# Changing a nanobody against a Streptomyces transcriptional regulator

The target is a Streptomyces transcriptional regulator, possibly a single domain of it: MPEAHETSVPHGVGVMMVPPWREGLVVAVLPDVYRDIVEIISDAPGPMQAKQIVPRIGLPTTTGKIEGTRGKLKRLVERGWLDEDTPGQFTLARQGPGRDRANSQ

The starting design is a 121-residue nanobody, numbered sequentially along its chain: QVQLQESGGGLEQPGGSLRLSCATSGVPFFPSNMGWYRQAPGKQRELVATFRHSVKIEYADFVEGRFTISRDNAKNTVYLQMNGLRPEDTAVYYCHARVLDGDDDSYVEYWGQGTQVTVSS

Predicted starting complex, target first:
């Protein structure tokens, strides 16, 4: 059954498509929840953990929701949007969207 | 199921104040996005003020510091304090919430019924 709230940009049903980061891509290309996660981390004063992100996307801080969110974070790392220099702590990828922010020049 | 219940609209004079309230029910946690839109006769619905990512506040440029969004998490209620009201603020004000679906992948948007704010000219 199709969802009543499907966006105008269809991605693979049942599998969220997170494009690998490449120069020129903006956050808006990411699917809804992935875009919000990257924006939250982009605005954060330092690295963020899954349990800090869960309430920011409107989810209760339960083990299942934390693990689900961690899965999304790991996928963003795999696709070059985030770095996980310390296990469980996520920042914008320095060889990705964080390049311009770090240089700002 | 999510329900949004608005209150606080009414008739006011220019320079006056109103406080809108939006109580939510049916959500297990405060929505990641929740706030206020308005629609004046003959115009498109437009953002007024919203919480984004549960903590970040965004105001439309026309607010110009006159309105303040706030919330009471214990009551699951979001407020819009409207000061310095102008005739051009006359509109139906809608509460809006954006909530993740059961699969935590897509958002569902909810709207209240609207509350009329009228500022005499």
């Amino acid at each position: 059954m199709p969802e009543a709230h499907e966006t105008s940009v269809p991605h693979g049903v049942g599998v969220m498509m997170v494009p690998p980061w490449r120069e020129g891509l903006v956050v808006a290309v990411l699917p809804d929840v992935y875009r919000d996660i990257v924006e939250i981390i982009s605005d954060a004063p330092g690295p963020m953990q899954a349990k800090q992100i869960v309430p920011r996307i409107g989810l209760p801080t339960t083990t299942g929701k934390i693990e689900g969110t961690r899965g999304k974070l790991k996928r963003l790392v795999e696709r070059g949007w985030l770095d996980e220099d310390t296990p469980g702590q996520f920042t914008l990828a320095r060889q990705g969207p964080g390049r311009d922010r770090a240089n700002s020049q | 199921q999510v329900q949004l219940q608005e209150s606080g609209g009414g008739l006011e004079q220019p320079g006056g104040s109103l406080r809108l309230s939006c109580a939510t029910s049916g959500v297990p946690f405060f929505p990641s996005n929740m706030g206020w839109y308005r629609q004046a006769p003959g115009k498109q619905r437009e953002l007024v003020a919203t919480f984004r990512h549960s903590v970040k506040i965004e105001y439309a440029d026309f607010v110009e510091g006159r309105f303040t969004i706030s919330r009471d998490n214990a009551k699951n209620t979001v407020y819009l304090q409207m000061n310095g009201l102008r005739p051009e603020d006359t509109a139906v004000y809608y509460c809006h919430a954006r909530v993740l679906d059961g699969d935590d992948d897509s958002y569902v948007e909810y709207w209240g019924q609207g509350t009329q704010v009228t500022v005499s000219s």

The binder's CDR1 rests on the target's Pro55–Leu59 stretch, where a helix becomes a loop. CDR2 faces the target's acidic Asp36, Glu39 and Asp43, while CDR3 covers its hydrophobic Val33, Ile57 and Leu59 and reaches Lys65 and Lys72.

However plausible, the structures and binding effects here are computed, not measured. Each candidate is made from and compared with the parent sequence, the best design so far, which only an improvement replaces.

## V108I

The V108I change seems to do nothing to predicted binding. Neither side chain makes steady contact from this CDR3 position, so the extra carbon has little to act on.

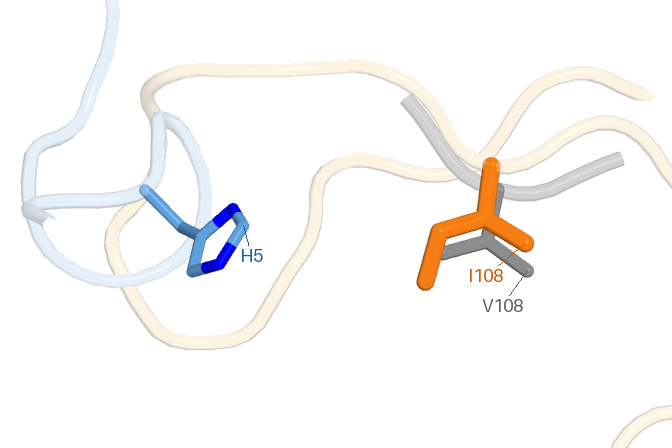
V108I near target His5, with the old side chain gray, the new one orange and target residues blue. Here and below, any dashes link polar atoms that lie close in one sampled model; a bond that most other predictions lack is treated as absent in the text.

## R52G/V55T/D105N

With R52G/V55T/D105N, the binder is predicted to bind less tightly. Gly52 gives up the salt bridge to target Glu39, Thr55 only grazes target Arg56, and Asn105 reduces the salt bridge with target Lys72 to a hydrogen bond. Any of these losses could contribute.

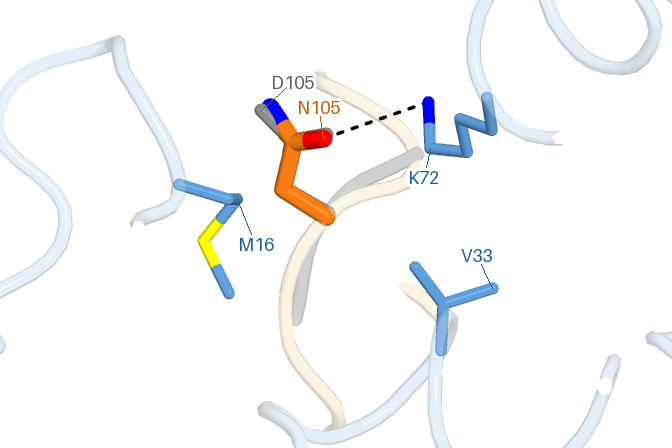
D105N with target Met16, Val33 and Lys72.

## F29V/L100Y

If F29V/L100Y is introduced, binding is expected to weaken. Val29 loses the phenylalanine's packing on target Pro55, Gly58 and Leu59, and the pose shifts. Tyr100 keeps the leucine's hydrophobic partners and adds a hydrogen bond to target Lys72, which makes position 29 the likelier cause.

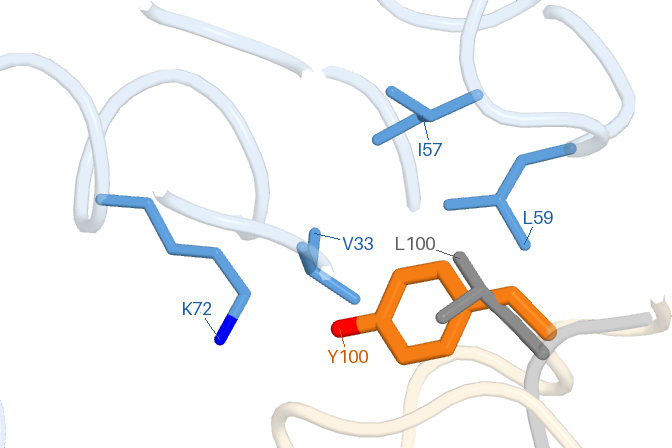
L100Y with target Val33, Ile57, Leu59 and Lys72.

## R98G/L100S/D105G

The R98G/L100S/D105G change seems to hurt predicted binding badly, leaving no reliable pose. It removes the side chains that form salt bridges with target Asp36 and Lys72, along with the leucine covering the hydrophobic patch. The glycines may also loosen CDR3.

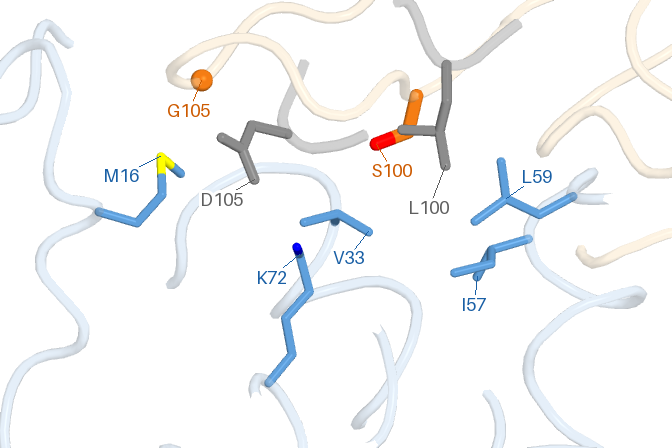
D105G and L100S laid onto the parent's pose, with target Met16, Val33, Ile57, Leu59 and Lys72.

## S32D

With S32D, modelled binding is weaker. The binder's Ser32 packs on target Ile57, whereas aspartate only brushes target Pro55 and Gly58, and CDR2 loses contacts too. A charge probably sits poorly against this nonpolar surface.

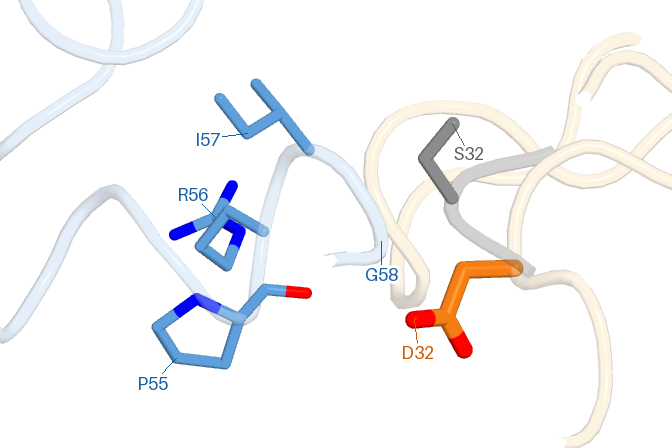
S32D with target Pro55, Arg56, Ile57 and Gly58.

## F29V/Y107L

If F29V/Y107L is introduced, binding is predicted to weaken sharply, and the binder's placement becomes uncertain. Phe29's ring is gone, and leucine cannot reproduce Tyr107's hydrogen bond to target Asp36. The two effects cannot be separated here.

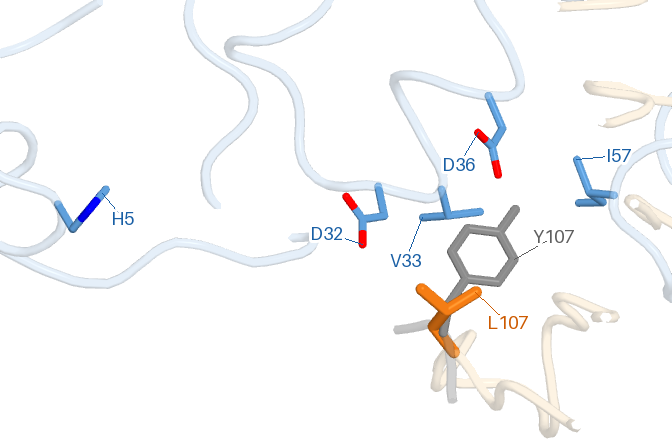
Y107L with target His5, Asp32, Val33, Asp36 and Ile57.

## F29M/Y107L

The F29M/Y107L change also seems to hurt predicted binding badly, again without a dependable pose. Methionine is longer and more flexible than valine but does not rescue the pair. It may replace the ring poorly, or leucine may be unsuited to the target's aspartates.

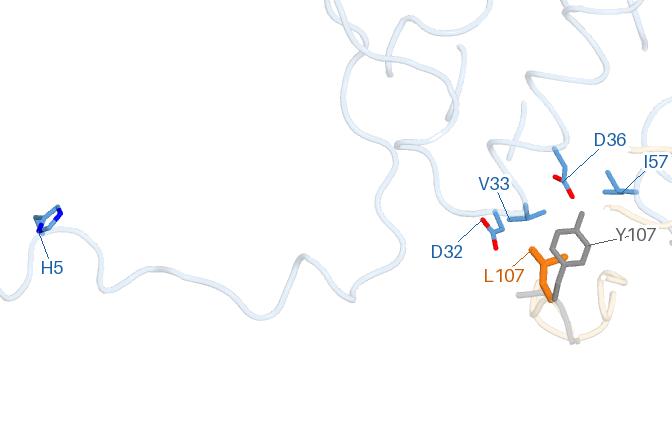
Y107L with target His5, Asp32, Val33, Asp36 and Ile57.

## V55I/L100I

With V55I/L100I, the binder is predicted to bind more tightly, and this becomes the parent sequence. Ile55 still packs on target Arg56, and Ile100 on target Val33 and Leu59, though its contact with Ile57 is not seen here. Both positions stay hydrophobic, but the contacts do not explain the gain.

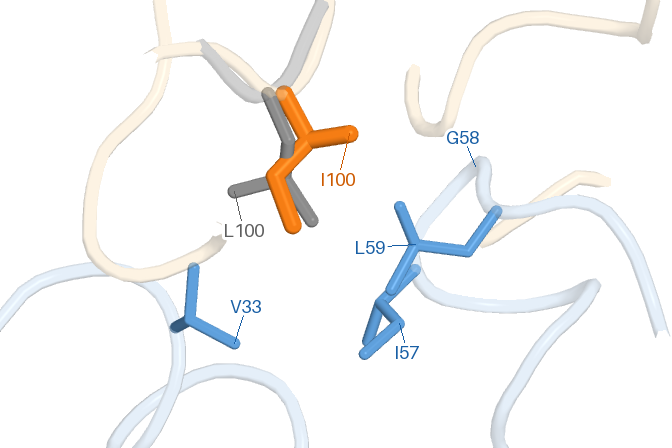
L100I with target Val33, Ile57, Gly58 and Leu59.

## S32V/D103S/Y107S

If S32V/D103S/Y107S is introduced, binding is expected to improve, so all three changes carry forward. Val32 gives up a hydrogen bond to target Asp36 but offers target Ile57 a nonpolar partner. Ser103 drops a marginal contact with target Lys72. Ser107 trades the tyrosine's packing and bond to Asp36 for a side-chain hydrogen bond to target Asp32, so a ring is not essential there.

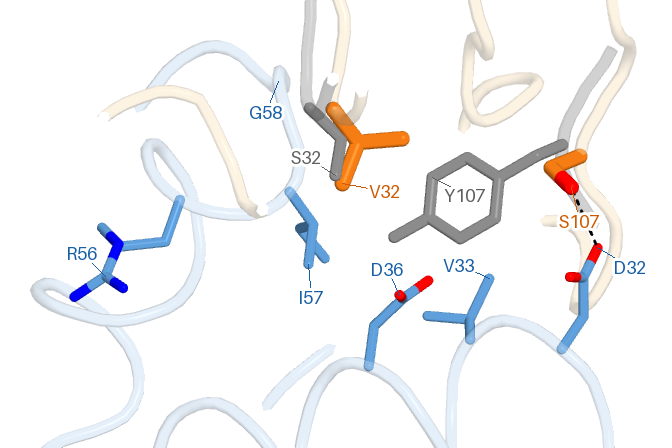
Y107S and S32V with target Asp32, Val33, Asp36, Arg56, Ile57 and Gly58.

## F29V

Alone, the F29V change seems to hurt predicted binding greatly. In this parent Phe29 packs on target Pro60, while valine makes no steady contact. The binder's Val32 also leaves target Ile57, and its Ser54 loses hydrogen bonds to the target backbone. The ring appears to steady neighboring contacts.

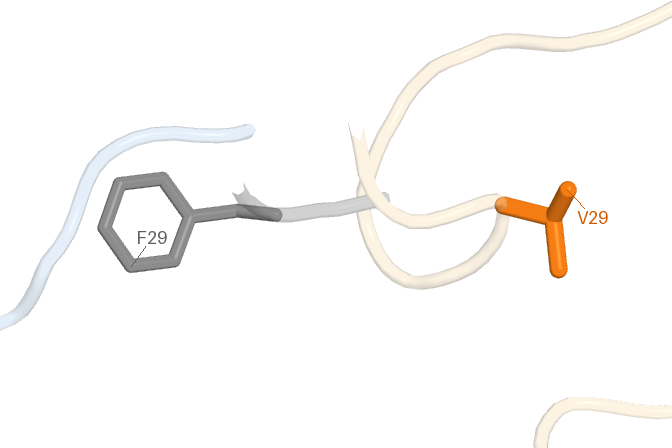
F29V, with the old binder laid onto the new pose and no target residue close enough to draw.

## R98H/S107D

With R98H/S107D, computed binding is far weaker, and no convincing pose emerges. Arg98 forms salt bridges with target Asp32 and Asp36, which a shorter, mostly neutral histidine is unlikely to maintain. Asp107 meanwhile puts negative charge where serine bonds to Asp32.

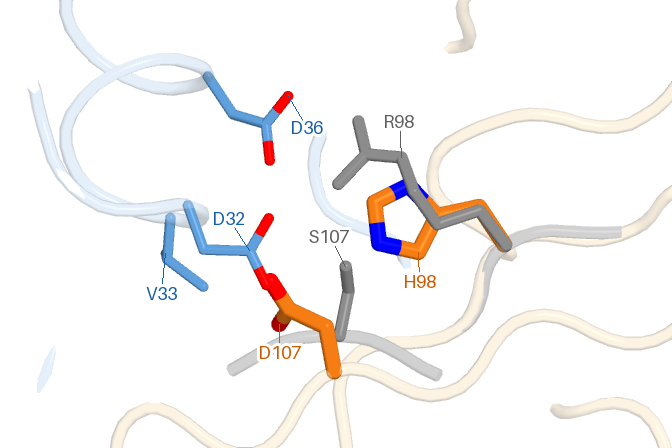
R98H and S107D laid onto the parent's pose, with target Asp32, Val33 and Asp36.

## F29V/G102H

If F29V/G102H is introduced, binding is predicted to weaken greatly. Val29 does touch target Gly58 and Pro60, and His102 reaches target Ile57 and Leu59, where glycine had no steady contact. Yet the pose shifts and Ser54 loses target Arg56. The new contacts apparently cannot make up for the missing ring.

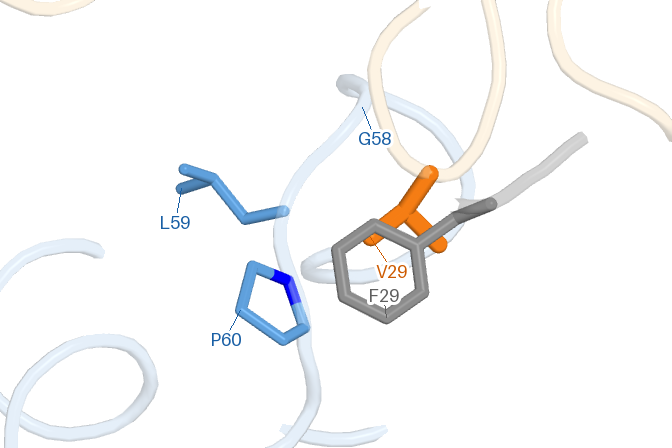
F29V with target Gly58, Leu59 and Pro60.

## F29Y/D105E/S107R

The F29Y/D105E/S107R change seems to hurt predicted binding. Glu105 keeps the salt bridge to target Lys72, and Arg107 gains one to target Asp36. However, Tyr29 loses target Pro60, Ser54 loses target Arg56, and Ile100 loses target Val33. These losses may outweigh the added charge pairing.

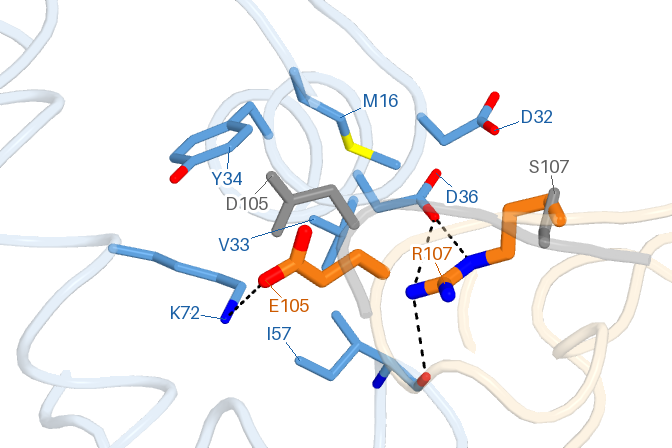
D105E and S107R with target Met16, Asp32, Val33, Tyr34, Asp36, Ile57 and Lys72.

## V32S

With V32S, the binder is expected to bind far less tightly. Valine packs on target Ile57, but the restored serine only skims Ile57 and Asp36, and the pose moves. This isolated reversal suggests that the parent sequence depends on nonpolar packing here.

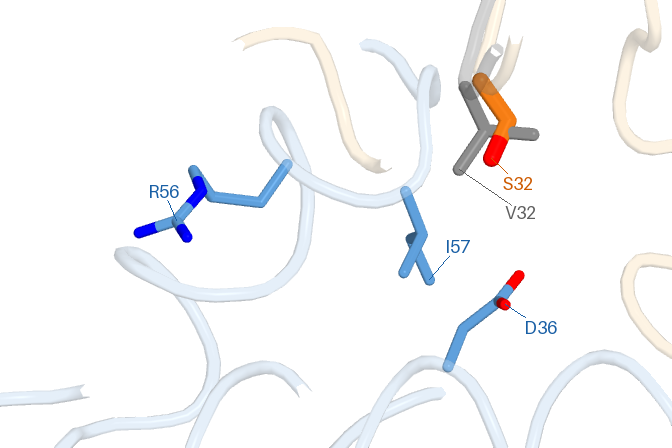
V32S with target Asp36, Arg56 and Ile57.

## H53F/G102L/S103G

If H53F/G102L/S103G is introduced, modelled binding weakens. Phe53 packs on target Asp36, Glu39 and Ile40 as histidine does, but lacks the ring nitrogens that hydrogen-bond to the two acids. Leu102 just reaches target Lys65, and position 103 stays out of contact. The lost hydrogen bonds are a plausible cause.

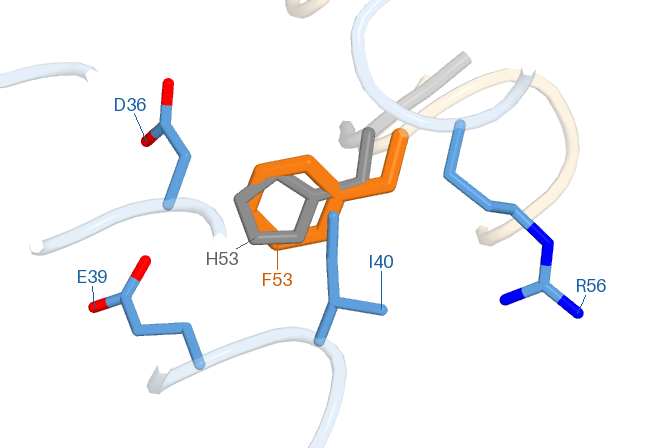
H53F with target Asp36, Glu39, Ile40 and Arg56.

## I55F/D105Y/S107K

The I55F/D105Y/S107K change seems to hurt predicted binding. Phe55 spreads from target Arg56 toward Asp43 and Met48. Tyr105 swaps the salt bridge with target Lys72 for packing on Val33 and Ile57, and Lys107 pairs with target Asp36 instead of bonding to Asp32. The pose shifts, costing the binder's Phe29 and Val32 their packing, perhaps to accommodate the added bulk.

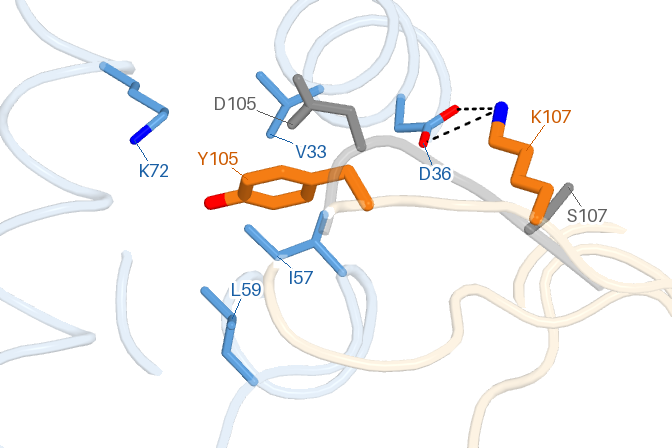
D105Y and S107K, with the old binder laid onto the new pose and target Val33, Asp36, Ile57, Leu59 and Lys72 drawn.

## R98H/G102R/S103N

With R98H/G102R/S103N, predicted binding is much weaker, and the pose is unresolved. Positions 102 and 103 have no steady contacts to lose, so suspicion falls on Arg98's salt bridges to target Asp32 and Asp36. Every candidate lacking this arginine fares badly, although each carries other changes.

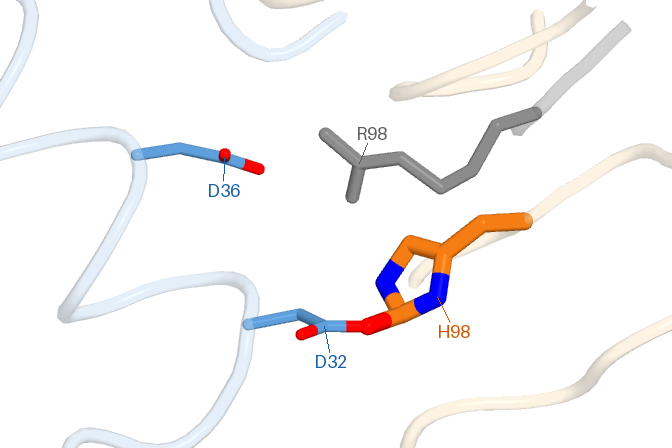
R98H with target Asp32 and Asp36.

## I100E

If I100E is introduced, binding is expected to weaken drastically, with no trustworthy pose. Ile100 lies against target Val33, Ile57 and Leu59. Glutamate would bury a charge there, close to the like-charged target Asp36.

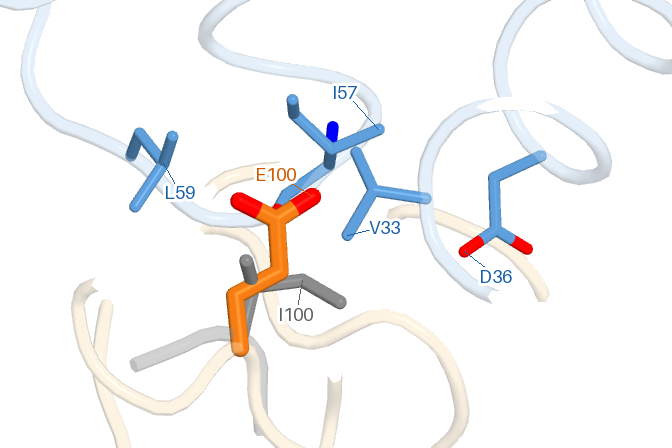
I100E laid onto the parent's pose, with target Val33, Asp36, Ile57 and Leu59.

## I100Y

The I100Y change seems to help predicted binding and is kept. Tyrosine gives up target Leu59 but retains Val33 and Ile57, packs on Asp32 and Asp36, and hydrogen-bonds to Asp36 and the backbone of Asp32 and Val33. The binder's Phe29 picks up Leu59, and its Phe30 engages target Gly58. A ring with a hydroxyl appears to suit this border between hydrophobic and acidic surfaces, suggesting that F29V was the liability in F29V/L100Y.

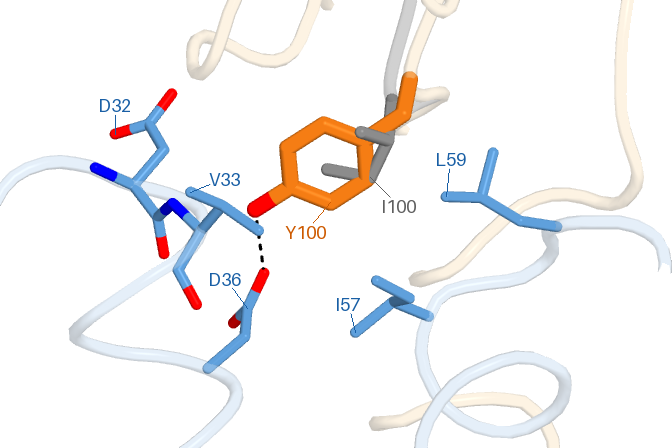
I100Y with target Asp32, Val33, Asp36, Ile57 and Leu59.

## The final design

The best design carries S32V/V55I/L100Y/D103S/Y107S. It has a confidently modelled interface and is predicted to bind far better than the start.

Its sequence is: QVQLQESGGGLEQPGGSLRLSCATSGVPFFPVNMGWYRQAPGKQRELVATFRHSIKIEYADFVEGRFTISRDNAKNTVYLQMNGLRPEDTAVYYCHARVYDGSDDSSVEYWGQGTQVTVSS

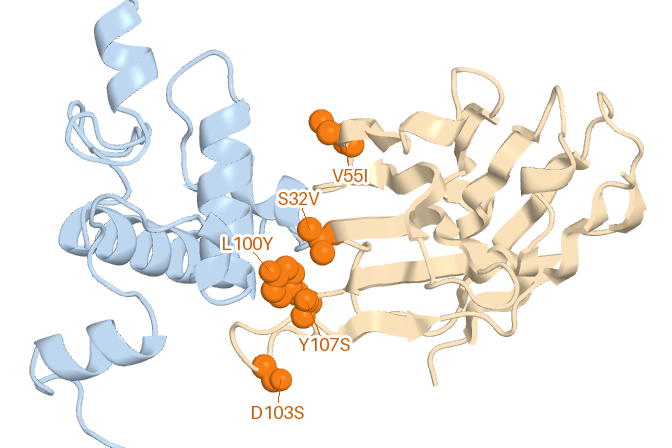
The final complex, with the target pale blue, the binder pale orange and side chains that differ from the start as orange spheres.

## What this target wants

The predictions favor hydrophobic cover for the target's Ile57–Pro60 stretch and Val33, supplied by phenylalanine at binder position 29, valine at 32 and tyrosine at 100. Single changes support each choice. Isoleucine at binder position 55 packs on target Arg56, beside the hydrogen bonds from the binder's Ser54 to the target backbone.

Along the target's acidic helix, they favor positive charges and hydrogen-bond donors: the binder's Arg52, His53, Lys56, Arg98 and a small Ser107. The binder's Asp105 complements target Lys72. This evidence is less direct, since these positions change only in combination or, for Lys56, not at all.

The predictions argue against shrinking the binder's Phe29, placing acids at its positions 32 or 100, and removing its salt bridges. Extra contacts tend not to pay when they come at the expense of the CDR1 and CDR2 hold on the target's Pro55–Pro60 stretch.